# Minibinder design against a bS18 acetyltransferase

Target, [ribosomal protein bS18]-alanine N-acetyltransferase from Burkholderiales: MSLPATPQLRWSALRVDDLDALLAVENQCYSHPWTRGNFIDSMAMGYAMQLLWVDEALIGYFVAMQGVDELHLLNITVNPQHQRQGWAKVLLEQLRSWAVSVRAQAIWLEVRISNLRAQQIYLQFGFESVGLRKRYYPVSHVEREDAMVMRYLLPTTP

Starting minibinder, 93 residues: MEIDKEAALERVRRRVREDPRFREQFAQNARDVLFLARRSEEGDRDLPPARALGHFFIRYVLGPDVEEYSPEQYEAFVDLAEELLEYIEERFP

The two are predicted to dock like this:
């Protein structure tokens, strides 16, 4: 069987020592990136956080908050130098495994209505559009953008 | 969007009384909202963690028929969270 070479994957929690590397990726990815304080607050609140490493390079990460029988994906990020190689699906699969481990029945997210790439990734993974949040995201100090609300229902597992 | 605060409070209070798992998780989410509200007074209100907690309050406090809110309603969510957390802590210390 001939498969593409699989890099050696390593998953870790977010540690203070990782913040510089994480922020370097975060700041390259978004016009309105999370701040250092946002990540520190997420650590303090005990959110579900995992970083994906390949050979000491940070490939991506996610942050999710646990609600009542569900998770809310707050941030999922792939390092720009590694995008379009399927890593978003790998991160989503890991998040799904986490959701199963905590017996969540659904994963929720918001995504900018203009972010068609992310929306397509979520739809292909199995998320459904379930609503809209008007003027949810800042665009500038005076303009705001709608968010699509999406939900992934976890399948029954053995 | 207008909030029927008394209906929202009673719906959550009833579920808190009937479901200990909901009570525990909701209390933790309420503490998180109050923690972030203190930091949002420092200008952080538009950031994703505060917004995600607003979403959970729409789902658990306002009800399944509410599909949107505005950032201007955030203060109302904080007030509701504080009131509900006090209720929980008084009845289930």
């Amino acid at each position: 069987m001939s498969l593409p070479a699989t890099p050696q994957l390593r998953w870790s929690a977010l540690r203070v020592d990782d913040l510089d590397a994480l922020l370097a990726v975060e700041n390259q990815c978004y016009s309105h990136p999370w701040t250092r304080g946002n990540f520190i607050d997420s650590m303090a609140m005990g959110y579900a956080m995992q970083l994906l490493w390949v050979d000491e390079a940070l490939i991506g990460y996610f942050v999710a908050m646990q609600g009542v029988d569900e998770l809310h994906l707050l941030n999922i990020t792939v390092n720009p130098q590694h995008q379009r190689q399927g890593w978003a699906k790998v991160l989503l699969e890991q998040l799904r495994s986490w959701a199963v481990s905590v017996r969540a029945q659904a994963i929720w997210l918001e995504v900018r209505i203009s972010n068609l790439r992310a929306q397509q990734i979520y739809l292909q993974f199995g998320f459904e559009s379930v609503g809209l949040r008007k003027r949810y995201y800042p665009v500038s100090h005076v303009e705001r953008e709608d968010a699509m609300v999406m939900r992934y229902l976890l399948p029954t597992t053995p | 969007m207008e909030i029927d605060k008394e209906a929202a409070l009673e719906r959550v209070r009833r579920r808190v009384r009937e479901d200990p798992r909901f009570r525990e998780q909701f209390a933790q989410n309420a503490r998180d909202v109050l923690f972030l509200a203190r930091r949002s007074e420092e200008g952080d209100r538009d950031l994703p963690p505060a917004r995600a907690l607003g979403h959970f309050f729409i789902r658990y406090v306002l009800g399944p028929d509410v599909e949107e809110y505005s950032p201007e309603q955030y203060e109302a969510f904080v007030d509701l969270a504080e009131e509900l957390l006090e209720y929980i802590e008084e009845r289930f210390p």

Binder helix 2 lies against target D41, M45 and Q66 to V68. Helix 3 covers target W34 and a strand surface that includes M65, E70, H72 and L74, while binder loops reach target R133 and R144.

Every binding verdict comes from a prediction of the interface, and the structures too are computed, not measured. Each round modifies the reference, meaning the best design so far. Substitutions are in the binder, and target residues are labelled as such.

## Round 1: D32Q, Y69L

D32 rests on target M45, and Y69 on target R133. The variant is predicted to associate less readily than the reference. Q32 adds target Y47, but L69 has no stable partner, so losing the ring may outweigh that gain.

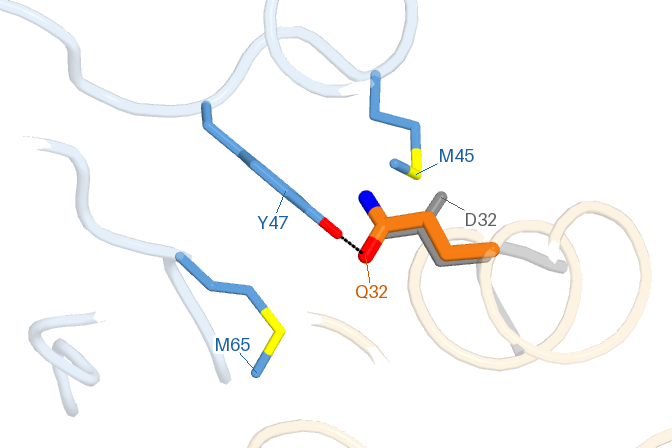
D32Q near target M45, Y47 and M65, with the old side chain gray, the new one orange and target residues blue. Each close-up shows one of several predicted models, with close polar atoms joined by dashes; the text counts only contacts that most of the models share.

## Round 2: A52V, H55Y, F56Y

All three original residues touch target H72, and H55 also hydrogen-bonds to target R133. These substitutions are expected to weaken binding. Y56 bonds to the target V68 backbone, but V52 loses target M65 and Y55 loses target W108. Enlarging three neighbours together may crowd this surface.

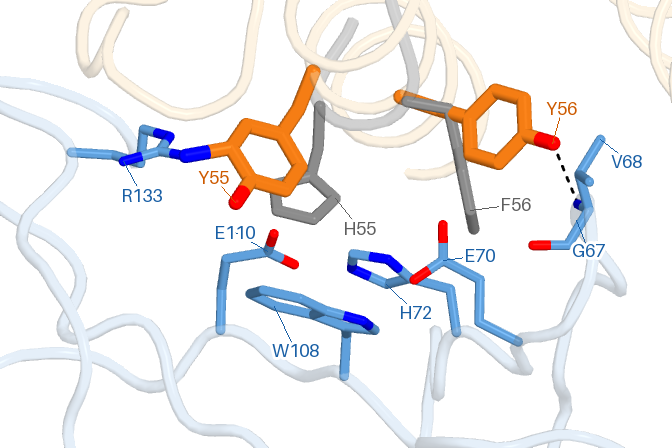
F56Y and H55Y near target V68, E70, H72, W108 and R133.

## Round 3: I58L, Y69F

I58 makes no lasting contact, while Y69 leans on target R133. Per the model, the pair probably impairs recognition. L58 remains unengaged, F69 only grazes target K134, and binder R59 sits near the like charge of target R133. The tyrosine hydroxyl may help position the loop.

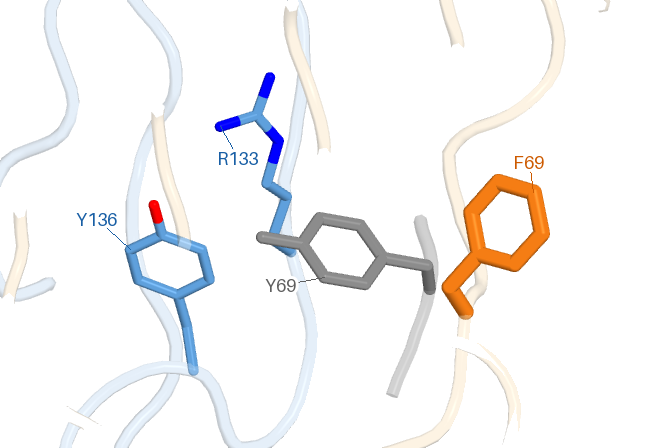
Y69F near target R133 and Y136.

## Round 4: R39N, Y60D

R39 forms a salt bridge with target D41, and Y60 hydrogen-bonds to target E70 and the target V68 backbone. The computed effect on binding is strongly unfavorable. No reliable pose emerges. Plausibly, removing a salt bridge and placing an acid near target E70 both hurt.

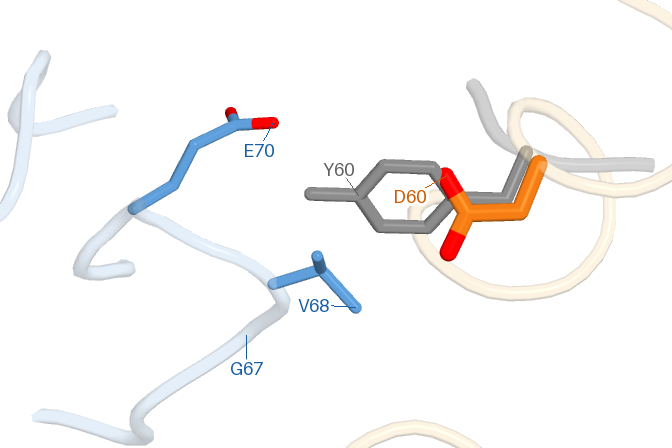
Y60D with target G67, V68 and E70.

## Round 5: D46E, L47D, P71E

D46 pairs with target R144, which P71 brushes, and L47 grazes target N38. Should these substitutions be made, recognition is predicted to deteriorate. E46 keeps the salt bridge, and E71 skims target R133. D47 hydrogen-bonds to target N38 but lies near target D41, where repulsion may cancel the benefit.

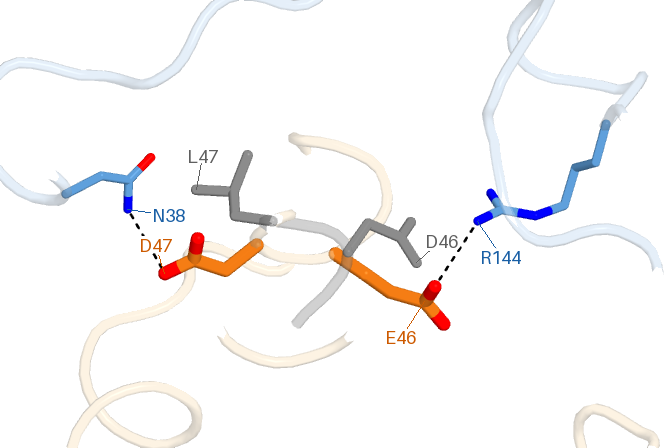
L47D and D46E near target N38 and R144.

## Round 6: D46L, P48E, Y69L

The original residues meet target R144, W34 and R133, respectively. The variant is predicted to associate far less readily than the reference. It cannot be placed with confidence, perhaps because a salt bridge and two ring contacts are disturbed together.

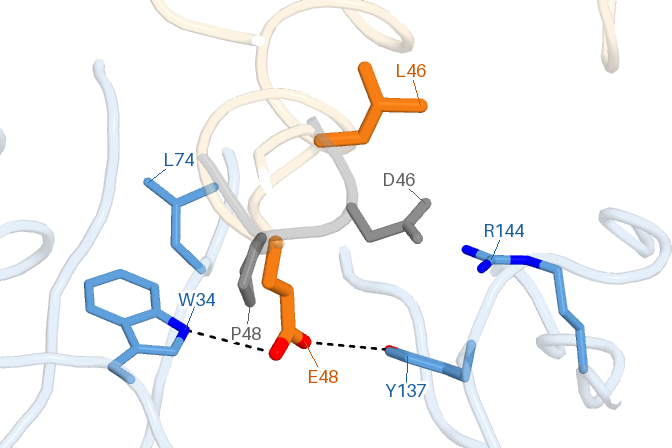
P48E and D46L with target W34, L74, Y137 and R144.

## Round 7: V66L, Y69L

V66 has no regular partner, and Y69 lies against target R133. Adding these leucines should make modelled binding weaker. The pose is uncertain, so contacts cannot explain the result, although Y69L recurs among unfavorable variants.

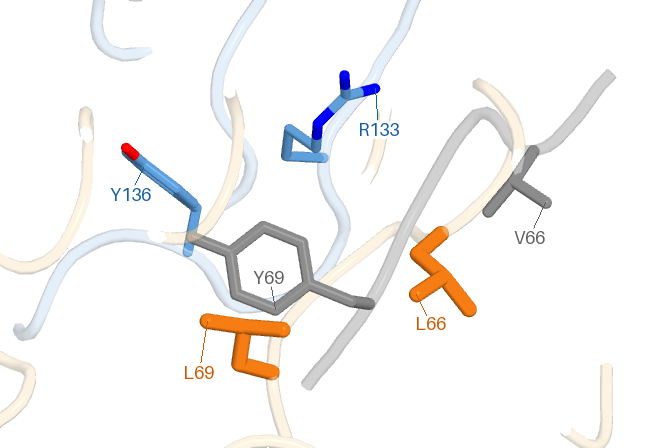
V66L and Y69L, laid onto the earlier design's pose, with target R133 and Y136.

## Round 8: A52P, Y69F, D79E

A52 nestles among target M65, H72 and L74, Y69 meets target R133, and D79 has no stable contact. Per the model, this set probably impairs recognition severely. There is no dependable pose. Proline lacks a backbone hydrogen-bond donor and may distort helix 3.

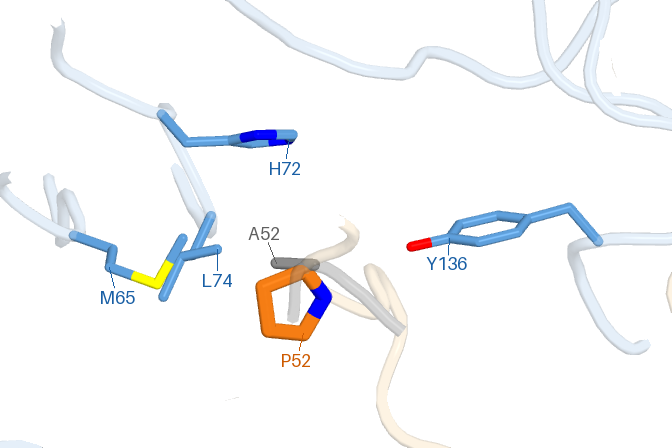
A52P with target M65, H72, L74 and Y136.

## Round 9: L47N, F56Y

L47 grazes target N38, while F56 covers target M65, G67, E70 and H72. The computed call on binding is strongly favorable, and this variant becomes the reference.

N47 hydrogen-bonds to target N38 without the charge that aspartate brings in round 5. Y56 keeps most of the ring's packing and bonds to the target V68 backbone. Both may help, but neither is tested alone. F56Y also appears in the unfavorable round 2, so its companions matter.

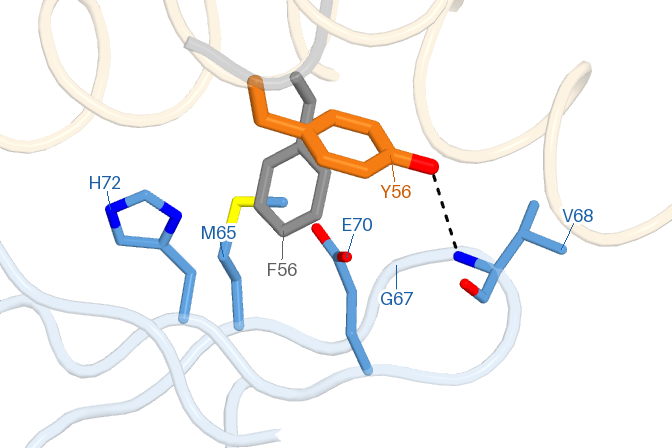
F56Y near target M65, G67, V68, E70 and H72.

## Round 10: D32S, D46E, L53Q

D32 touches target M45, D46 target P138 and R144, and L53 target M65. With these substitutions, recognition is predicted to deteriorate sharply. S32 retains its contact, and E46 keeps the salt bridge but loses target P138. Q53 hydrogen-bonds to target Y47, yet a polar amide against target M65 may be a poor exchange for leucine.

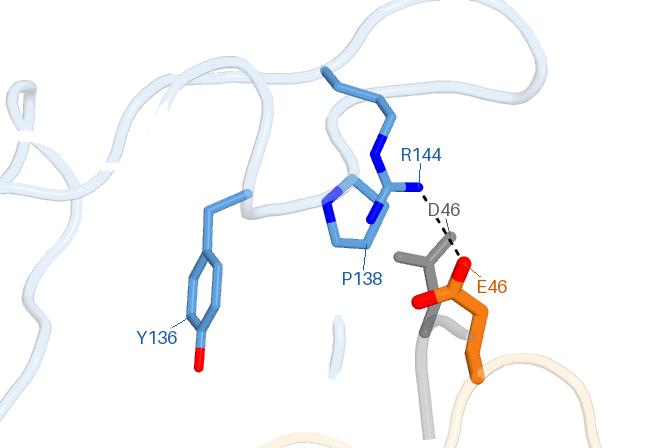
D46E near target Y136, P138 and R144.

## Round 11: F22M, F35V, Y60V

F22 and Y60 press on target V68, and F35 on target D41 and M45. The variant is expected to associate much less readily than the reference. M22 keeps its partner, V35 retains only target M45, and V60 disengages. Valine is probably too short to replace these rings.

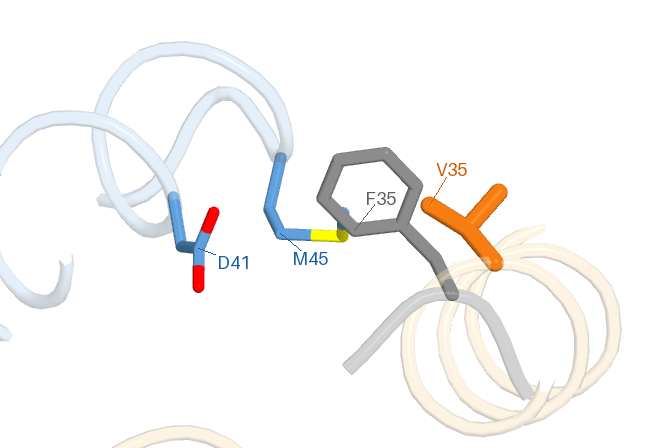
F35V near target D41 and M45.

## Round 12: Q28K, V66L, F77A

Q28 and F77 make no lasting contact, and V66 brushes target R133. Adding these substitutions should make modelled binding tighter, and all three join the reference.

K28 hydrogen-bonds to the target M45 backbone, while L66 and A77 gain no contacts. Binder F35 also reaches target A44. The lysine is a plausible contributor, since its amine suits a backbone carbonyl, but its effect is not isolated.

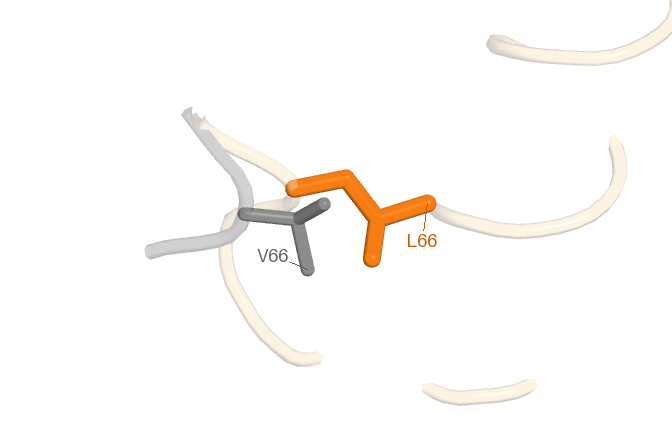
V66L, with no target residue close enough to draw.

## Round 13: A30L, N47H, D79E

A30 and D79 lack stable partners, and N47 now only skims target N38. Per the model, the set probably impairs recognition greatly. H47 hydrogen-bonds to target N38 and D41, but binder F35, L36 and E68 lose some packing. L30 and E79 remain unengaged, so any harm from them is presumably indirect.

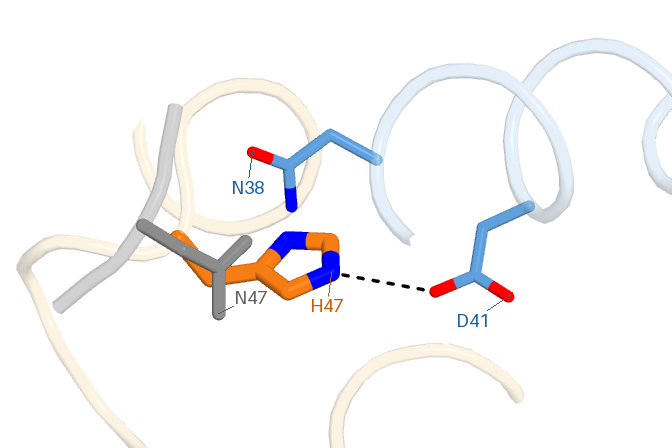
N47H near target N38 and D41.

## Round 14: K28R, P48E

K28 bonds to the target M45 backbone, and P48 sits on target W34. The predicted effect on binding is strongly unfavorable. R28 loses the bond, and E48 makes only glancing contacts around target W34. A flexible acid probably suits that aromatic surface less than proline does, consistent with round 6.

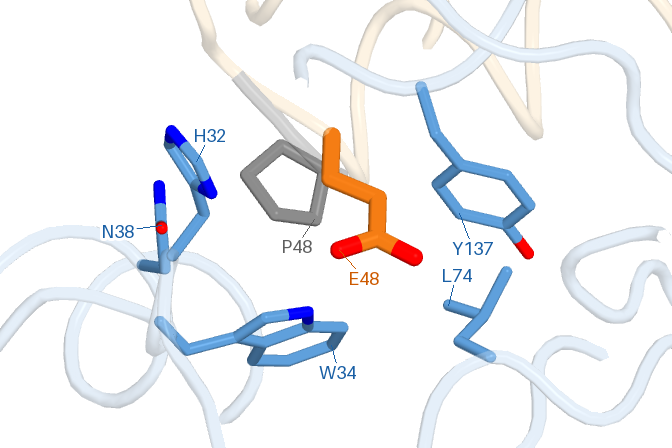
P48E near target H32, W34, N38, L74 and Y137.

## Round 15: N47H, A52V, H55Y

N47 skims target N38, A52 brushes target L74 and Y136, and H55 hydrogen-bonds to target R133. Should all three change, recognition is expected to deteriorate. H47 bonds to target N38 and D41, and V52 meets target H72 and L74. Y55 lies against target R133 and Y136 without the hydrogen bond, so added bulk may be displacing useful polar contacts.

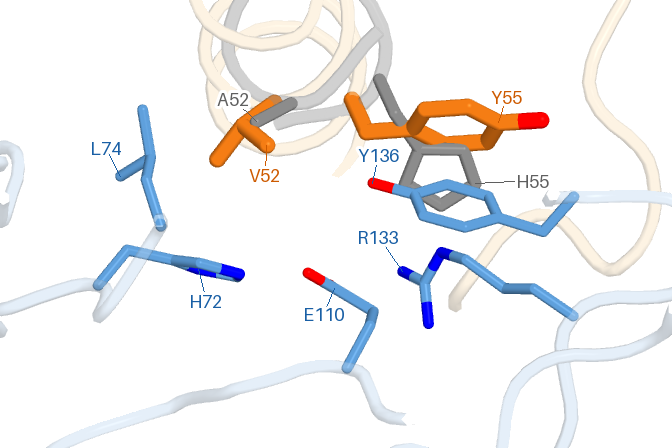
H55Y and A52V near target H72, L74, R133 and Y136.

## Round 16: N47H, H55Y

N47 again starts beside target N38, with H55 bonded to target R133. The variant is predicted to associate less readily than the reference, so the loss does not require A52V. H47 forms the same hydrogen bonds, and Y55 merely rests on target R133. As in round 15, binder R51 loses its bond to the target Y136 backbone, a possible shared cause.

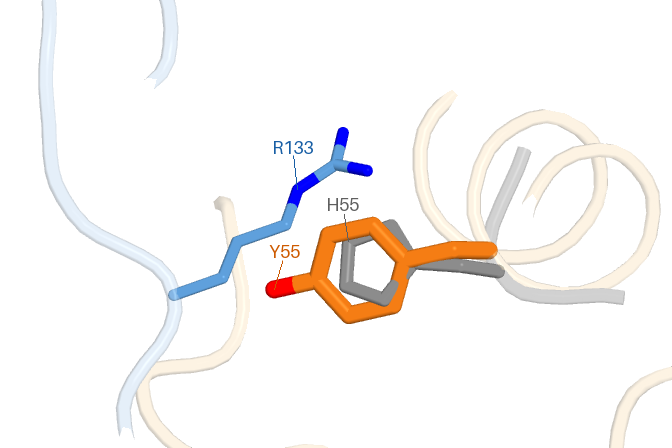
H55Y near target R133.

## Final design

The best design, from round 12, carries Q28K, L47N, F56Y, V66L and F77A. It is predicted to bind far better than the start, with a confidently modelled interface.

Final sequence: MEIDKEAALERVRRRVREDPRFREQFAKNARDVLFLARRSEEGDRDNPPARALGHYFIRYVLGPDLEEYSPEQYEAAVDLAEELLEYIEERFP

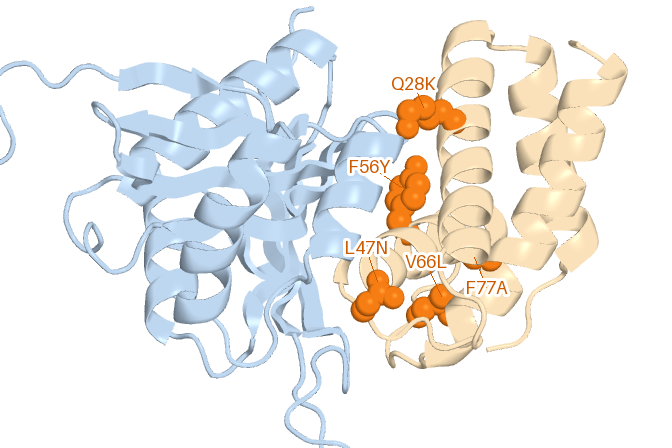
The final complex, with the target pale blue, the binder pale orange and side chains that differ from the start as orange spheres.

## What this target wants

Because substitutions always come in groups, preferences at single positions are inferences.

The predictions favor rings and nonpolar side chains across the middle of the interface: F22 and Y60 on target V68, F35 and L36 on target M45, L53 on target M65, and P48 and P49 on target W34. They also favor donors that reach the target backbone, namely tyrosine at 56 and lysine at 28, alongside the untested Q25 and N29.

Around this core, the favored design pairs R39 with target D41, D46 with target R144, and R59 with target E70. It keeps neutral asparagine at 47, small alanine at 52, histidine at 55 and tyrosine at 69.

The predictions disfavor combinations that shorten the aromatics at 35 or 60, place acids at 47, 48 or 60, put histidine at 47 or glutamine at 53, or replace A52, H55 or Y69. A new hydrogen bond is no guarantee of better predicted binding, especially when existing contacts are lost along the way.